The target was a PIN domain-containing protein from a Verrucomicrobiales bacterium, possibly a single domain of a longer chain. The site was a mostly helical surface with adjoining loops, and the binder was a 122-residue nanobody (VHH). All structures here were computer models, and all binding outcomes were predictions drawn from them, not measurements.

Target sequence: MKTAIDSSVLWCLIKRQPGFESWQQVLWRAGQDGELVVCPIVFAEISPAFTSANHTLQNLLKIGVRYEQLEPTSAYLAGEIHTAYRQAGGPRTNILPDFLIAAHARRQADRLAAVDRGYLRHFFPDLPVLAP

Starting nanobody: QVQLQESGGGLVQAGGSLRLSCAAAGRTSSLYSMGWFRQAPGKEREFVGTMFLDNGSTYYADSVKGRFIISRDNAKNTVYLQMNSLKPEDTAVYYCAADTTLLGSRRGLKYWGQGTQVTVSS

Folding the sequences together gives this model.
Amino acid sequence: MKTAIDSSVLWCLIKRQPGFESWQQVLWRAGQDGELVVCPIVFAEISPAFTSANHTLQNLLKIGVRYEQLEPTSAYLAGEIHTAYRQAGGPRTNILPDFLIAAHARRQADRLAAVDRGYLRHFFPDLPVLAP
Amino acid sequence: QVQLQESGGGLVQAGGSLRLSCAAAGRTSSLYSMGWFRQAPGKEREFVGTMFLDNGSTYYADSVKGRFIISRDNAKNTVYLQMNSLKPEDTAVYYCAADTTLLGSRRGLKYWGQGTQVTVSS
Repeated sequence: MKTAIDSSVLWCLIKRQPGFESWQQVLWRAGQDGELVVCPIVFAEISPAFTSANHTLQNLLKIGVRYEQLEPTSAYLAGEIHTAYRQAGGPRTNILPDFLIAAHARRQADRLAAVDRGYLRHFFPDLPVLAP
Repeated sequence: QVQLQESGGGLVQAGGSLRLSCAAAGRTSSLYSMGWFRQAPGKEREFVGTMFLDNGSTYYADSVKGRFIISRDNAKNTVYLQMNSLKPEDTAVYYCAADTTLLGSRRGLKYWGQGTQVTVSS
């Protein structure tokens, strides 16, 4: 089984925010049964914690997470969902990164480890979400 | 490289207790977790429990939660599995395992002990 990881979950682990132990347990189990991956958008969003691309990649490997490129079909799905969001009256325009992350997980993984947010239930109802 | 050695297996009556030990030797500073798996005859290996070495927190399979307790002795690089209220279903070879990645990857470096038999008679 392949699990894509959202930026907020990685930040929780890196910063040791309240509840990080529960995320560690859930993701440790996921890593026993399959791959843990991040898409380019998540990689970019966690880059402030590191000093270079290679430094970021090496730290992801030490925590057991693989970098995965975004396929065009995933990017296209994000664009389609973003269009539907705009047509439904979605006033917040800085949501496309979230749609790219979810579309990558929907097309290129089996589930997304993320804090459950309303946009996932509305726009990606078929995407399984892993949480503690 | 890390070597793991289990000890403490044996025969015990149902309802009884047994304590397993796993001593780690070698480059033990590279380890993020140490824990236990078990395999009964004709079954796949299953997770029992683990301890995250950086914070001491523990995580257990539902089937053993409340009955099994993982502890450690940092001075001896040793992790223990205290098994209480044992059932015939707990009969298996118990393996110590250690992970070198924070989130435990099947693809990452994982070390295994040779196993120790636990038999619970009715």

Numbering runs sequentially along each chain, not by an antibody scheme, and residues belong to the nanobody unless marked as the target's. In the starting complex, the target's helical W28 lay against framework F37 and F47 and CDR2 residues T50, F52 and Y59. CDR3 ran along target K62, I63 and G64, while D54 in CDR2 formed a salt bridge with target R16. This design served as the first lead.

Carrying D99S and S105Q, both in CDR3, the modelled complex appeared more stable than the starting one. D99 had hydrogen-bonded to target W28, whereas the small, neutral serine packed against it. S105 had only grazed the target, but the longer glutamine rested on target G31 and G64 and hydrogen-bonded to the backbone of target L36 and G64. Elsewhere, S33 gained packing on target W28 and L102 on target L13 and F20, while K110 lost its hydrogen bond to target Q32. Removing a charge beside the indole and reaching exposed backbone could both have helped, but neither substitution was tested alone. This mutant became the current lead.

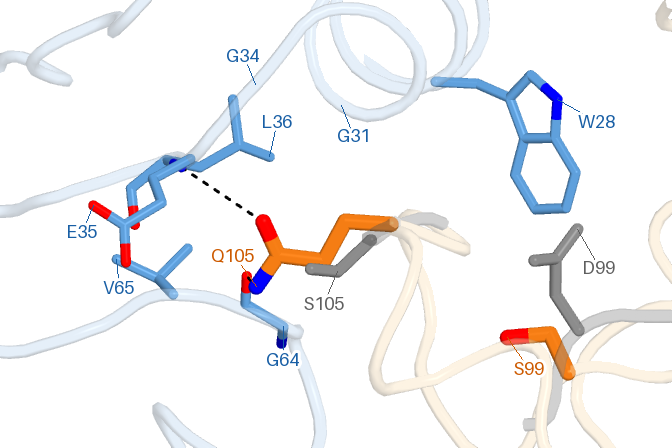
D99S and S105Q near target W28, G31, L36 and G64, with old side chains in gray, new ones in orange and target residues in blue. These views use one predicted model apiece and draw its polar contacts as dashes; the text goes by what most predictions agree on, which may be fewer bonds.

In this binder, T50Y in CDR2 was predicted to reduce binding sharply. T50 had packed against target W28, and with tyrosine there the model could not place the nanobody reliably. The large ring probably did not fit in the space beside the tryptophan. The current lead was kept.

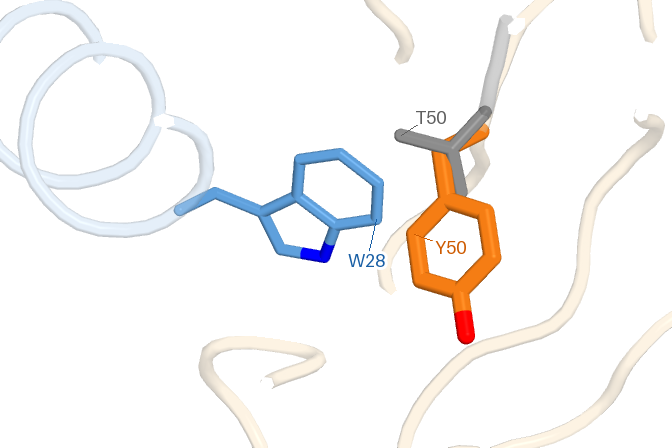
T50Y beside target W28.

The CDR3 substitution T101S was predicted to be a strongly affinity-reducing change. T101 had rested on target K62 and G64, and the mutant had no dependable binding geometry. Serine keeps the hydroxyl but lacks the methyl group, so that small piece of packing, or the shape that a branched side chain gives the loop, may have mattered. The substitution was dropped.

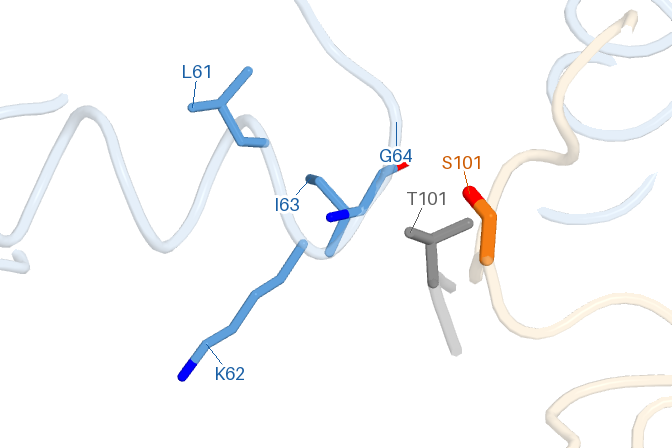
T101S with target L61, K62, I63 and G64.

Our model suggested that D54T in CDR2 hindered recognition of the target. The aspartate had paired with R16 in a target loop, while the neutral threonine made no lasting contact. Q105 also lost its hydrogen bond to the backbone of target L36. Loss of the charge pairing was the simplest explanation, and the current lead stood.

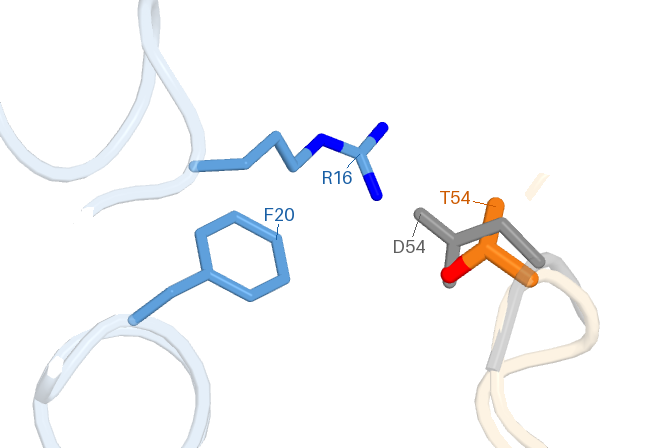
D54T near target R16 and F20.

With F52S in CDR2 and L102Y in CDR3, the complex was predicted to be far less stable than the current lead's. F52 had covered target Q24 and W28. L102 had packed against target L13, F20 and I63, with its backbone bonded to that of target K62 and I63. The mutant's placement was uncertain. Removing one ring may have left a gap and adding another may have caused crowding, but the effects could not be separated. Neither was kept.

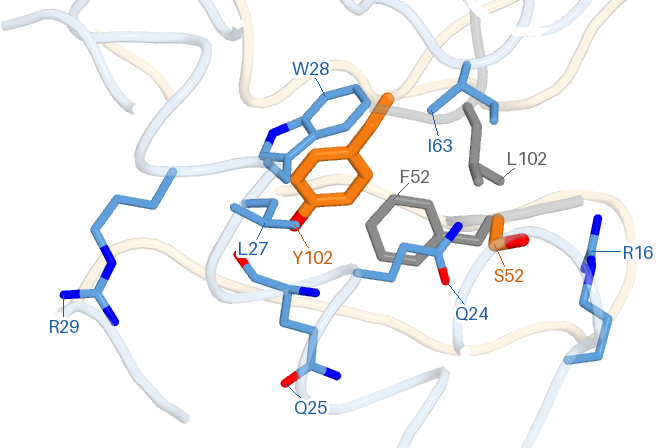
F52S and L102Y overlaid on the lead's pose, with target R16, Q24, Q25, W28 and I63.

Combining T50R in CDR2 with S99D in CDR3 greatly reduced predicted binding. Both original side chains had packed on target W28, and no trustworthy complex emerged after their replacement. The pair put charges beside the indole, one of them on a much longer side chain. Aspartate at 99 had been compatible with a bound model in the starting design, which made the arginine the likelier culprit without proving it. Both were discarded.

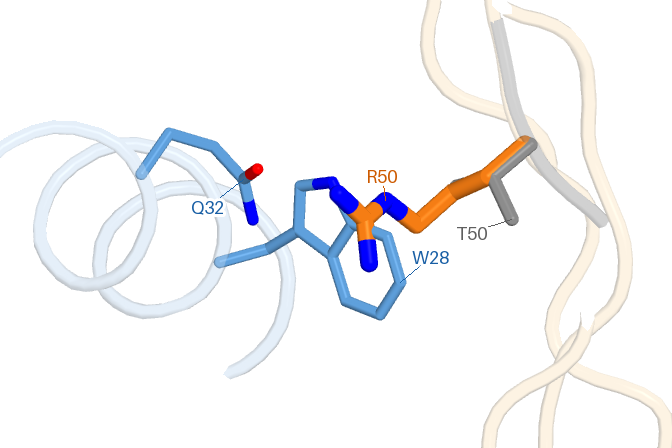
T50R overlaid on the lead's pose, near target W28 and Q32.

For the binder in complex with the target, L102I in CDR3 was predicted to lower affinity severely. Leucine had fitted against target L13, F20 and I63, but the isoleucine mutant could not be positioned with confidence. The two residues are equally large and similarly hydrophobic, so shape was the likely issue. Branching next to the main chain may have disturbed the packing or the backbone bonds to target K62 and I63. L102 stayed.

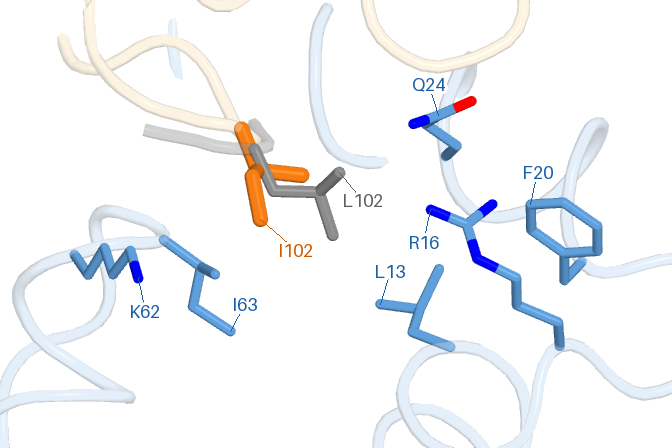
L102I among target L13, F20, K62 and I63.

Our model suggested that Y32N in CDR1, together with T101N, G104Y and L109S in CDR3, badly hindered recognition. In the current lead, Y32 had only brushed target K62, T101 had packed on target K62 and G64, the G104 backbone had hydrogen-bonded to target Q32, and L109 had leaned on target W28. The mutant gave no reliable arrangement. Losing T101 fitted the earlier serine result, although any of these substitutions could have contributed. None was carried forward.

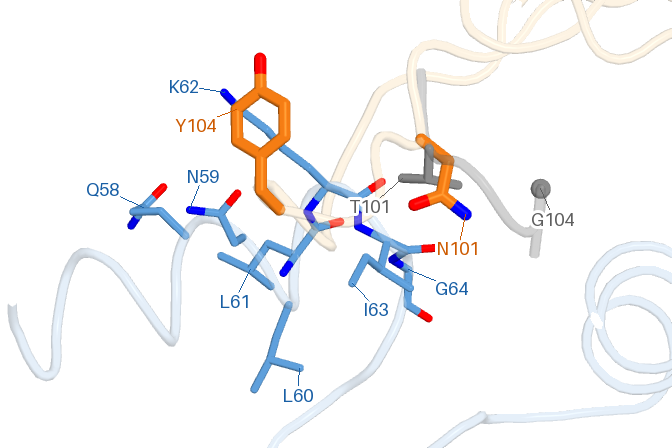
T101N and G104Y overlaid on the lead's pose, beside the target stretch from Q58 to G64.

Carrying T50Y in CDR2 and G104N in CDR3, the modelled complex appeared much less stable than the current lead's. T50 had contacted target W28 and the G104 backbone target Q32, but how the mutant would sit was unresolved. T50Y alone had already had this effect, so the result said little about asparagine at 104. The current lead was unchanged.

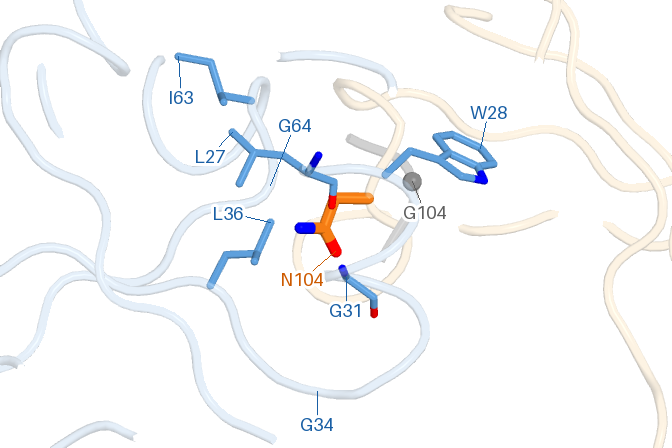
G104N overlaid on the lead's pose, near target L27, W28, G31, L36 and I63.

In this binder, Y32R in CDR1 with S99A, L103Y and G104R in CDR3 was expected to weaken binding drastically. L103 had nestled among target L13, Q24, L27, L36 and I63, pairing its backbone with the last of these. The other positions had lain by target K62 (Y32), W28 (S99) and Q32 (G104). No credible bound structure was obtained. Tyrosine and arginine may have been too bulky for this closely fitted stretch of CDR3, though no single cause was isolated. The set was dropped.

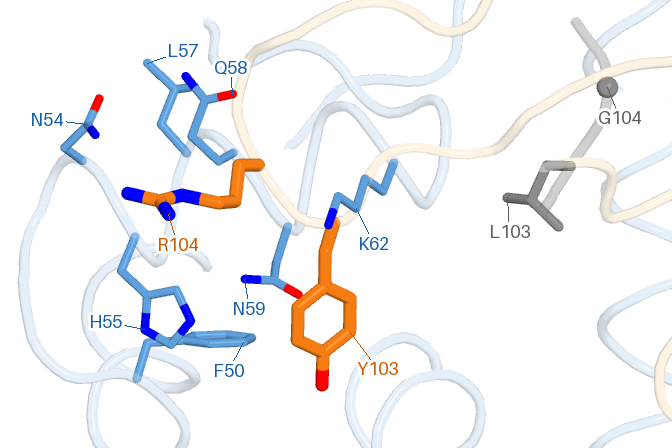
L103Y and G104R overlaid on the lead's pose, with target F50, N54, H55, Q58 and K62.

The CDR2 substitution D54E was predicted to be an affinity-enhancing change. Glutamate kept the salt bridge with target R16 and also packed against that arginine. N55 gained packing on target E21 and the L102 backbone a hydrogen bond to target Q24, while L103 lost contact with target L13 and Q105 its bond to the target L36 backbone. Together with D54T, this suggested that the position benefited from a negative charge, and more so with extra reach. The mutant became the current lead.

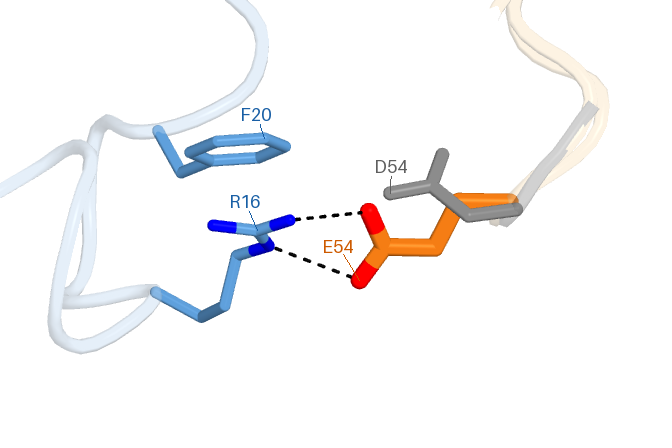
D54E near target R16 and F20.

Our model suggested that S33A in CDR1, N55Y in CDR2, and R107G and K110R in CDR3 together enhanced recognition. Alanine packed on target W28 as serine had. N55 had hydrogen-bonded to and packed on target E21, whereas tyrosine lay against both target F20 and E21. Target E21 now took a hydrogen bond from S57, and F52 gained contact with target Q25. R107 had only skimmed target R66, and neither G107 nor either residue at 110 held a steady contact. The added aromatic packing was a plausible source of the gain, but was not tested separately. All four substitutions passed into the current lead.

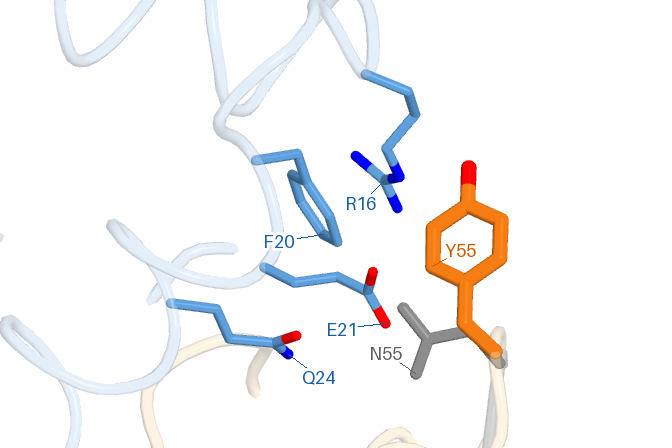
N55Y with target R16, F20, E21 and Q24.

With F52Q in CDR2 and L102F in CDR3, the complex was predicted to be far less stable than the current lead's. F52 had spanned target Q24, Q25 and W28, and L102 had sat against target L13, F20 and I63. The model settled on no convincing placement. As with F52S and L102Y, a ring was removed at 52 and added at 102, so the individual costs remained unknown. Neither was retained.

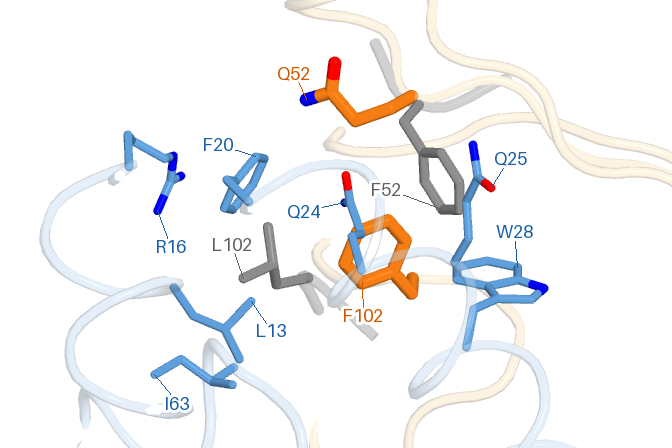
F52Q and L102F overlaid on the lead's pose, with target L13, F20, Q24, W28 and I63.

In this binder, T50M in CDR2 reduced predicted binding considerably. Methionine still packed on target W28, but F47 lost its contact with that residue, S57 its bond to target E21, and L102 its backbone bond to target I63. New Q105 contacts with target G31, G34 and L36 evidently did not compensate. The longer side chain probably shifted the nanobody, consistent with the tyrosine and arginine mutants in pointing to limited room. T50 stayed.

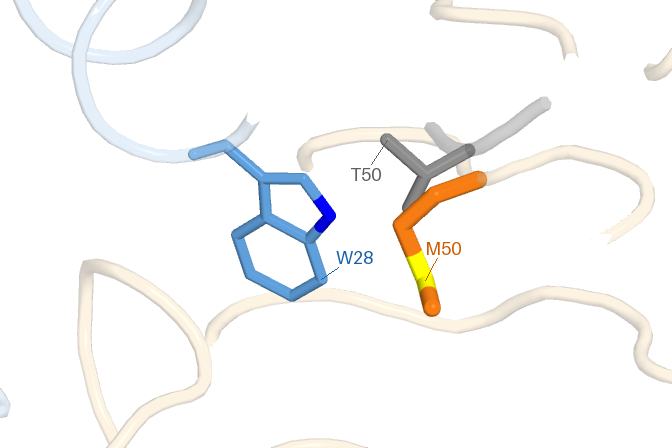
T50M beside target W28.

The combination of A33T in CDR1, E54D and Y55N in CDR2, and Q105S in CDR3 was predicted to be strongly affinity-reducing. In the current lead, these positions had contacted target W28, R16, F20 and E21, and G64, respectively. The mutant's binding mode could not be established. Three substitutions restored starting residues, probably giving up packing, while threonine at 33 may have crowded the tryptophan. Their shares were unknown, and none was kept.

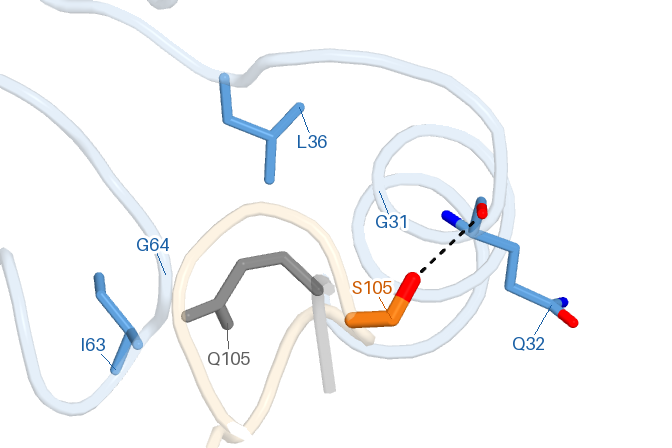
Q105S near target G31, Q32, L36, I63 and G64.

The best design overall carried S33A, D54E, N55Y, D99S, S105Q, R107G and K110R. It was predicted to bind far better than the starting nanobody, and its interface was modelled with confidence.

Final nanobody: QVQLQESGGGLVQAGGSLRLSCAAAGRTSSLYAMGWFRQAPGKEREFVGTMFLEYGSTYYADSVKGRFIISRDNAKNTVYLQMNSLKPEDTAVYYCAASTTLLGQRGGLRYWGQGTQVTVSS

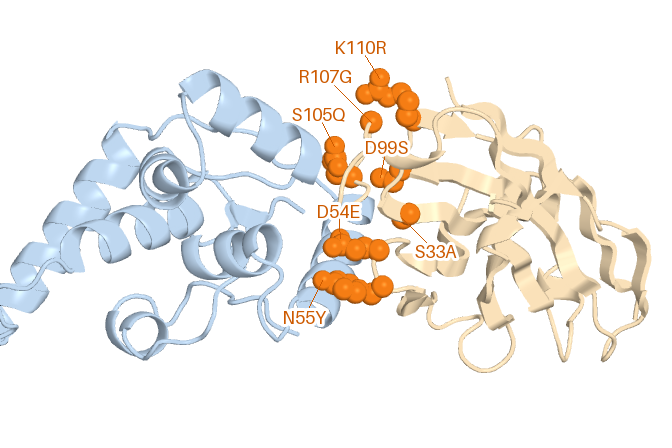
The whole final complex, with the target in pale blue, the nanobody in pale orange and side chains that differ from the start as orange spheres.

The predictions favored a close, uncharged enclosure for target W28, with compact A33, T50 and S99 alongside the larger F47, F52, Y59 and L109. In CDR3, they favored threonine at 101 and leucines at 102 and 103, covering the hydrophobic patch of target L13, F20, L27, L36 and I63 while pairing with the backbone of target K62 and I63. Glutamate at 54 best suited target R16. Tyrosine at 55 and glutamine at 105 had support only in combination with other substitutions, as did the residues at 33 and 99. The clearest things to avoid were larger side chains at 50, serine at 101, isoleucine at 102 and loss of the acid at 54. Replacing F52, L103 or G104 also looked risky, though none was changed on its own.